# Designing a minibinder against YfdN

The target is the uncharacterized protein YfdN from Escherichia coli.

Target sequence: MSMSLLNDVQKFIEAHPGCTSGDIADAFAGYSRQRVLQSASKLRQSGRVAHRCEGDTHRHFPRLTERAQDPEPQPVRETRPVRNFYVGTNDPRVILCLTRQAEELESRGLYRRAATVWMAAFRESHSQPERNNFLARRERCLRKSSKRAASGEEWYLSGNYVGA

Starting binder sequence: SDEDDLLEDDLDYFIEQGQFEKAERTLKKMGGDIEELKELVEEEIEYKEMMLEILDDPQVRKEFESQIKAQKEFLEALSQ

Modelled complex:
Amino acid sequence: MSMSLLNDVQKFIEAHPGCTSGDIADAFAGYSRQRVLQSASKLRQSGRVAHRCEGDTHRHFPRLTERAQDPEPQPVRETRPVRNFYVGTNDPRVILCLTRQAEELESRGLYRRAATVWMAAFRESHSQPERNNFLARRERCLRKSSKRAASGEEWYLSGNYVGA
Amino acid sequence: SDEDDLLEDDLDYFIEQGQFEKAERTLKKMGGDIEELKELVEEEIEYKEMMLEILDDPQVRKEFESQIKAQKEFLEALSQ
């Protein structure tokens, strides 16, 4: 039953298409802000809600109600077919958007979040060289996140050099 | 704020890596407590299980399975 926050946030987004992360946090003031924002992020990453990046904010939209509809007939198989081990759409516009999001997060030093976005880009791609690159970018981000986390503790205690 | 963003980034990292003592300390800086940490770990497990339904890379799947195992062990230790 502890998964009710994810479900409640998803239902809020369904009722308020276009809402920002701030709108969501304000609506769930009975929870810590961090937890609400994390839940919204998990919904975006798992595909349970749609989203659009507008500058430094996310606007959230319902995953359109195609729950009962079959996929439309495949128009061209060689550009879009999902292989047995590929689940993404391979849509170059989606992949570009995810790449730009990940790079923006890296520029802000939010390396763990950037790693999650690289995972989403990996999931979308059907190109093995592209997928390998995204996993490598994810691994680099995880390494930077680990280094910053260790430096953060030492920084405020000992005055370590800080690469913001 | 930027500080809050960095703390959240560290918190997510510590939960994912199974560094639960550091996760707890980070969460306390943000005003949270052990019950909130428990809930965050539960949500992380659910998220990773959802991702395992769509991930097909064997190395990443093994990574997530290992992380889920550590997270479940932490929750079991808290229940005792």

Every structure and binding outcome here is predicted by computation rather than measured.

## 1. D4R, I54Q, Q59K

Binder I54, in helix 3, rests against target V87 and R123, while D4 and Q59 lack steady partners. What do these swaps do to the interaction?

They are predicted to tighten it greatly, and this mutant becomes the parent sequence. Q54 hydrogen-bonds to target R123 and the S46 backbone, R4 grazes target S32, and K59 stays free. The new bonds may explain the gain, though no swap is tested alone.

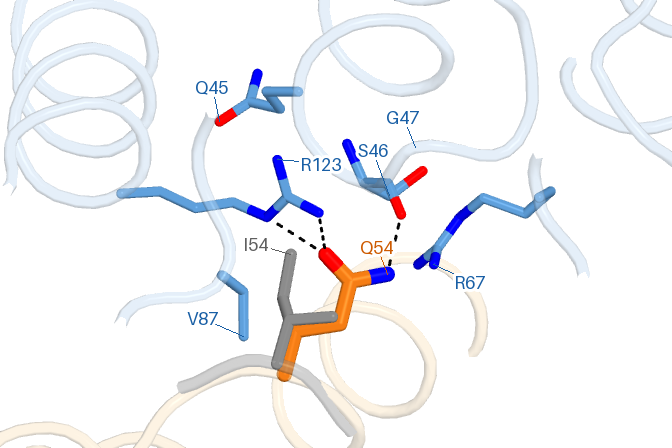
I54Q near target S46, V87 and R123, with the old side chain gray, the new orange and target residues blue. The close-ups each come from a single predicted structure, whose polar contacts are dashed; the text follows the consensus of the predictions, so the two can differ.

## 2. L6I, E16D

In binder helix 1, L6 touches target G109 and R148, and E16 forms a salt bridge with target R112. Are these swaps likely to reinforce binding?

Yes, slight reinforcement is predicted, and both carry forward. I6 meets target L110 and R148, while D16 keeps the bridge. Both preserve their chemistry, so a subtle change of fit may be responsible.

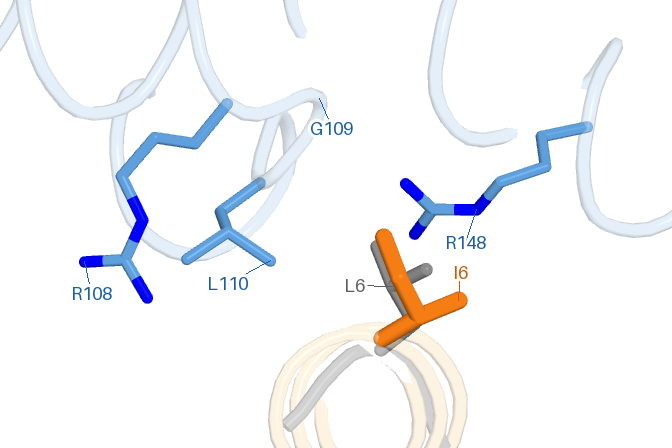
L6I beside target G109, L110 and R148.

## 3. D9V, Y13Q

In binder helix 1, D9 hydrogen-bonds to the backbone of target Y111, R112 and R113 and pairs with R148. Binder Y13 lies against target R112, S145, S146 and A149. Are these swaps enhancing, neutral or detrimental?

Strongly detrimental to predicted affinity. The mutant cannot be placed reliably on the target. Valine cannot reproduce aspartate's bonds, a plausible cause, although Y13Q may contribute.

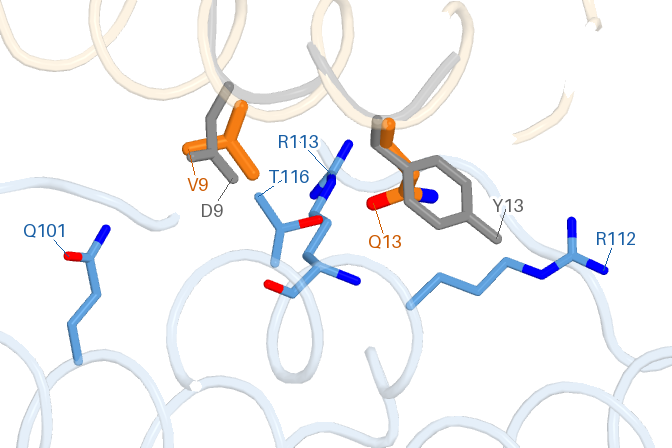
D9V and Y13Q near target R112, R113 and T116, with the parent overlaid on the mutant's pose.

## 4. D9S, D16Y, Q54S

Binder D9 grips the target backbone, D16 pairs with target R112, and Q54 bonds to target S46 and R123. Does this mutant hold on any differently?

Yes, its predicted hold is far weaker, with no dependable arrangement. Losing D9 is again a suspect, since serine is shorter and uncharged, but the other swaps also alter contacting residues.

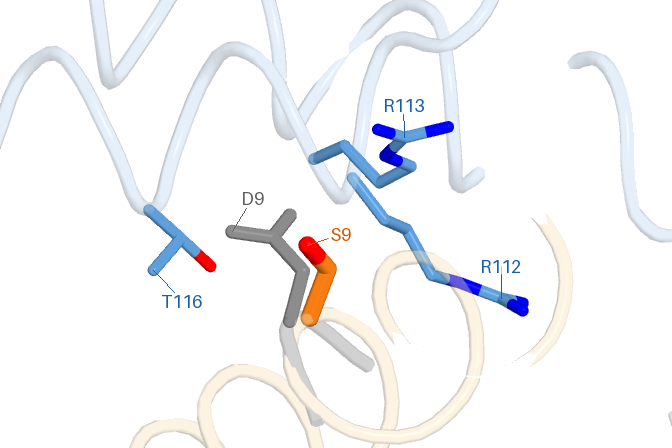
D9S near target R112, R113 and T116, with the parent superimposed on the mutant's pose.

## 5. D9W, E39N

Binder D9 sits against target Y111 to R113, while E39, in helix 3, pairs with target R35. Which way do these swaps shift affinity?

Sharply downward in the prediction, leaving the binder's placement uncertain. Small, branched and bulky replacements for D9 all accompany large losses, which suggests that its carboxylate anchors the interface, though it never changes alone.

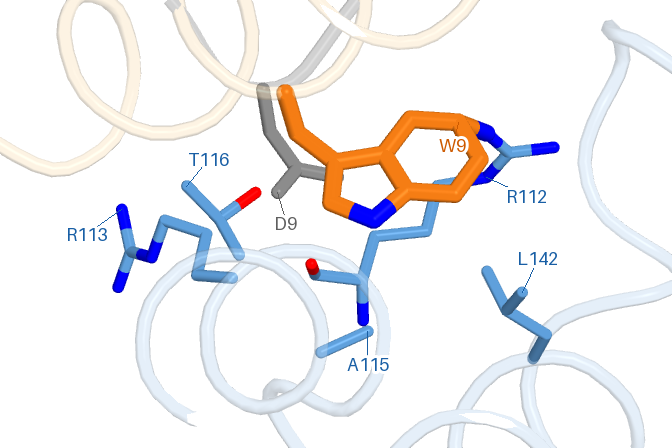
D9W near target R112, R113 and L142, with the parent laid over the mutant's pose.

## 6. I6L, D16E, D57H

Binder I6 touches target L110 and R148, D16 pairs with target R112, and the binder's loop residue D57 meets target L135. What happens to the interaction?

It is predicted to loosen. L6 and H57 keep those partners and E16 adds target R138, but binder E39 and E44 lose salt bridges. Undoing mutant 2 should cost only a little, so H57 may share the blame.

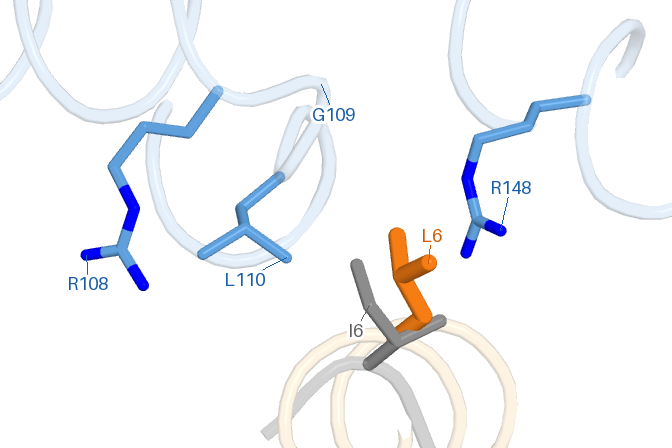
I6L beside target L110 and R148.

## 7. D12E, L40R

Binder D12, in helix 1, pairs with target R113, and L40, in helix 3, leans on target R35. Is reinforcement likely from these swaps?

No, predicted binding stays about the same, and the parent sequence stands. E12 hydrogen-bonds to target Q38 instead, while R40 brings a like charge against target R35. Gains and losses may offset each other.

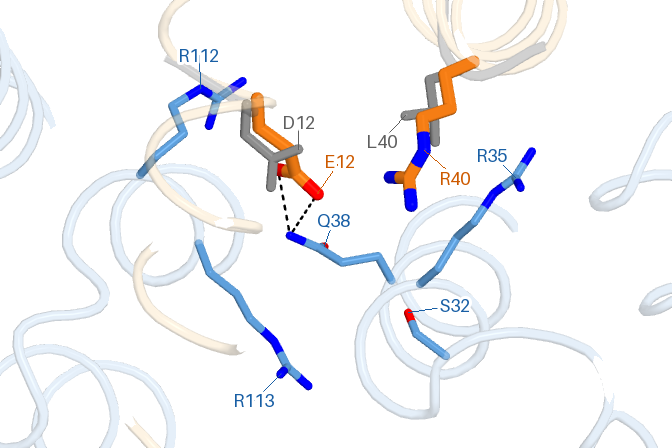
D12E and L40R with target R35, Q38 and R113.

## 8. D5Y, Q54T

Binder D5, in helix 1, pairs with target R108 and touches L110. Binder Q54 contacts target S46, V87 and R123. Is this mutant enhancing, neutral or detrimental?

Roughly neutral for computed affinity, so neither swap is kept. Y5 lies against target Q34, R108 and L110, perhaps replacing charge attraction with packing. T54 retains target V87 and the R123 hydrogen bond, suggesting that the bond to target S46 is dispensable.

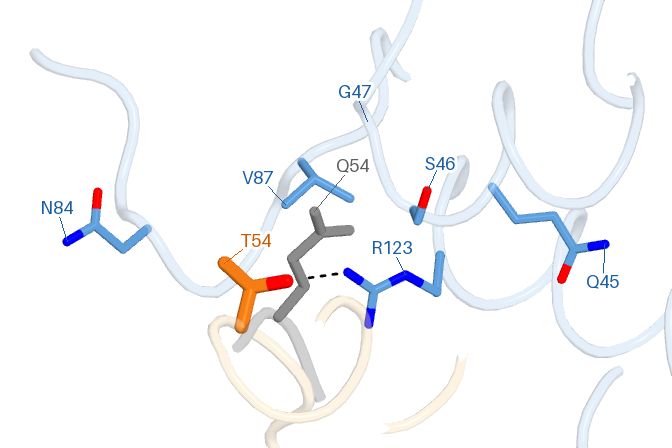
Q54T among target S46, N84, V87 and R123.

## 9. E36Q, V60Q

Binder E36, in helix 3, pairs with target R35, and V60, in helix 4, rests on target L135. Do these swaps change the binder's hold?

Yes, the modelled hold weakens. Q36 has no lasting partner, and Q60 shifts to target M119 and F122. Either losing a salt bridge or putting a polar amide among hydrophobic residues could be the cost.

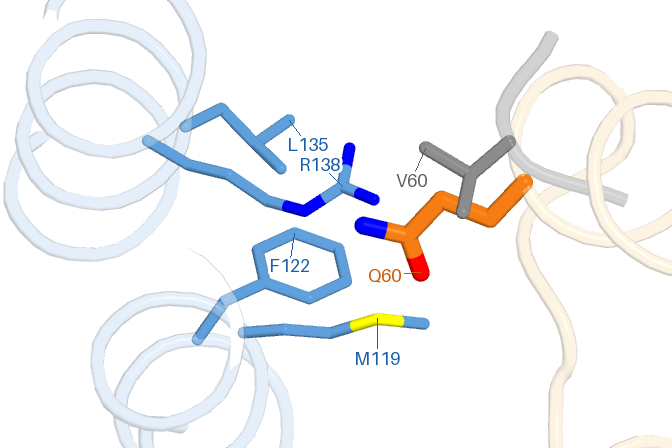
V60Q near target M119, F122 and L135.

## 10. D12Q, L40Y

Binder D12 pairs with target R113, and L40 touches target R35. In which direction do these swaps move affinity?

Neither; predicted affinity is about level, and the parent sequence remains. Q12 hydrogen-bonds to target Q38, and Y40 still meets target R35. Together with mutant 7, this suggests that both positions tolerate varied chemistry.

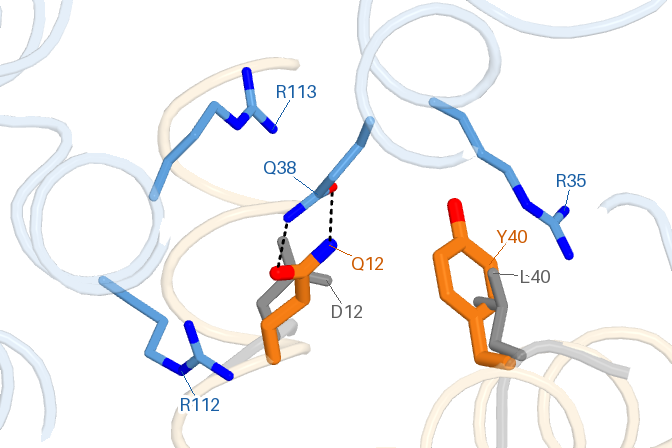
D12Q and L40Y with target R35, Q38 and R113.

## 11. R25L, E36D

Binder R25, in helix 2, has no regular target partner, while E36 pairs with target R35. What do these swaps do to the interaction?

Nothing notable in the prediction, and neither is retained. L25 brushes target Y156, and D36 loses the salt bridge. That bridge therefore looks expendable, making V60Q the likelier problem in mutant 9.

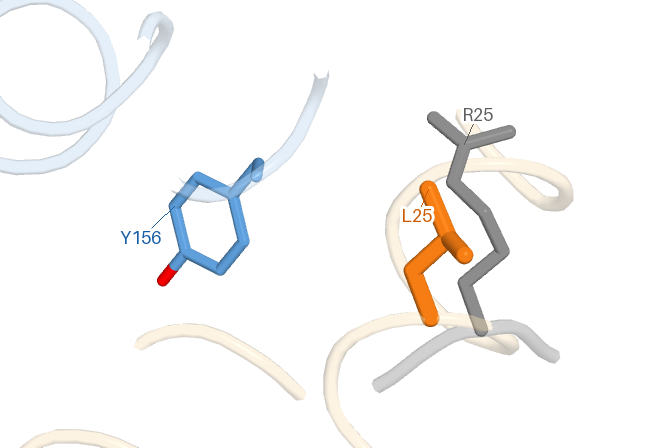
R25L beside target Y156.

## 12. L40Y, E46N, D56W

In binder helix 3, L40 touches target R35 and E46 bonds to target S4 and R48. The binder's loop residue D56 pairs with target R131. Are these swaps likely to reinforce binding?

No, they are expected to undermine it. Y40 keeps its partner, N46 moves to target M3, and W56 to target N84 and F85. Since mutant 10 tolerates L40Y, the lost salt bridges at 46 and 56 are the likelier cause.

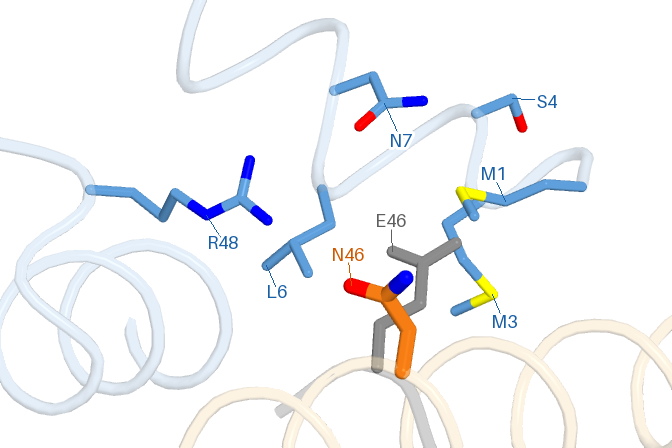
E46N near target M3, S4 and R48.

## 13. Y13V, D57N

Binder Y13 covers target R112, S145 and A149 and hydrogen-bonds to S146. Binder D57 touches target L135. Would you class these swaps as enhancing, neutral or detrimental?

Slightly enhancing for predicted affinity, and both enter the parent sequence. V13 keeps those contacts except target S146, and N57 stays on target L135. Binder E39 and E43 lose salt bridges to target R35, while binder D12 gains one. The contacts do not clearly explain the improvement.

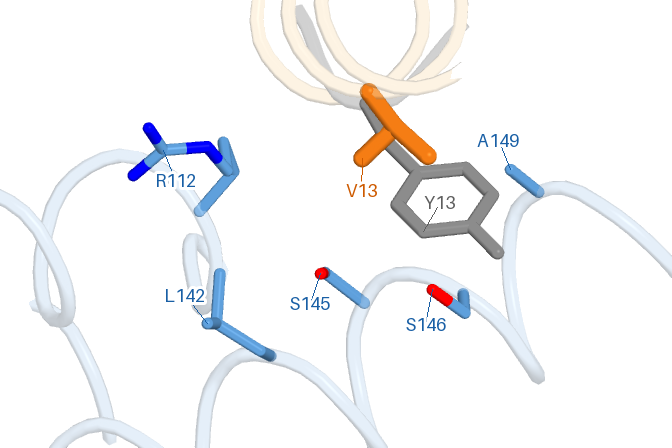
Y13V against target R112, S145, S146 and A149.

## 14. R25K, E43V

Binder R25 lacks a steady partner, while E43, in helix 3, now hydrogen-bonds to target S4 and touches target L6. Does this mutant hold on differently?

Yes, it is predicted to lose much of its hold, and no trustworthy placement emerges. R25K is conservative, so suspicion falls on valine, which lacks glutamate's charge, reach and hydrogen bonding.

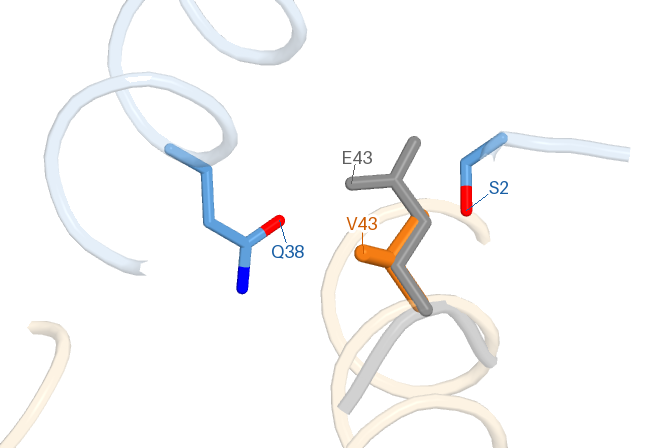
E43V near target S2 and Q38, with the parent overlaid on the mutant's pose.

## 15. E43D, A70S

Binder E43 contacts target S4 and L6, while A70, in helix 4, makes no lasting target contact. Which way does affinity shift?

Steeply downward, as modelled, with no reliable bound arrangement. Aspartate keeps the charge but is shorter, so glutamate's reach may matter, although an effect of A70S cannot be excluded.

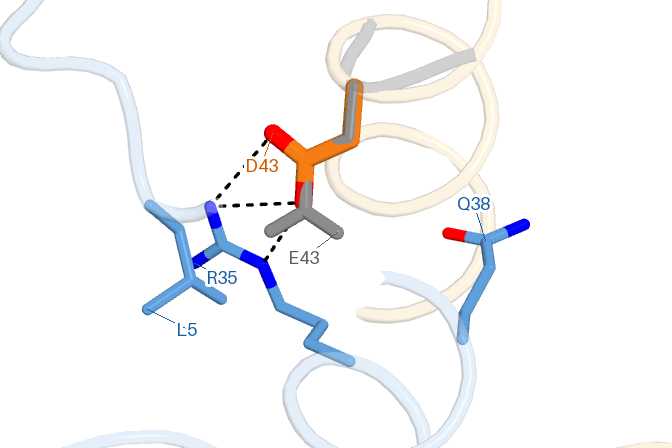
E43D near target L5, R35 and Q38, with the parent superimposed on the mutant's pose.

## What the predictions favor

The best design is mutant 13, carrying D4R, L6I, Y13V, E16D, I54Q, D57N and Q59K. It is predicted to bind far better than the start, with moderate confidence in its interface.

Final sequence: SDERDILEDDLDVFIDQGQFEKAERTLKKMGGDIEELKELVEEEIEYKEMMLEQLDNPKVRKEFESQIKAQKEFLEALSQ

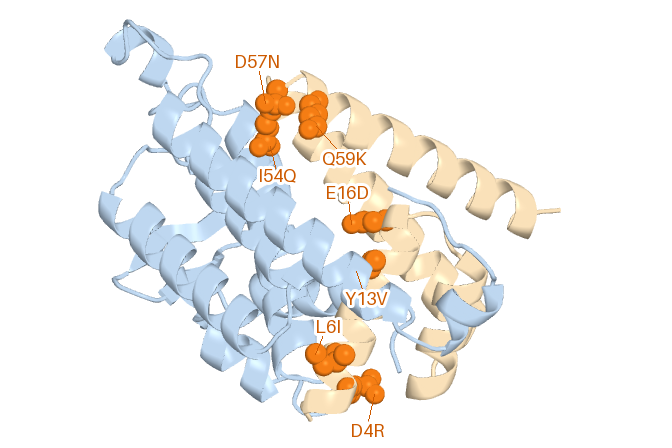
The final complex, with the target pale blue, the binder pale orange and side chains that differ from the start as orange spheres.

The predictions favor acidic side chains facing this target's many arginines. In binder helix 1, the clearest preference is aspartate at 9, bonding to the backbone of target Y111 to R113 and to R148. Binder acids at 5, 8, 10 and 16 surround it, with hydrophobic packing from 6 and 13, where valine suffices.

Further along the binder, they favor glutamate at 43, a polar residue such as glutamine or threonine at 54 to bond with target R123, and probably acids at 46 and 56 and a small hydrophobic residue at 60. Positions 5, 12, 25 and 40 appear more forgiving.

Because swaps always come in groups, these preferences are inferences. The changes to avoid most are replacing binder D9 and shortening E43, followed by removing the acids at 46 and 56 together or making position 60 polar.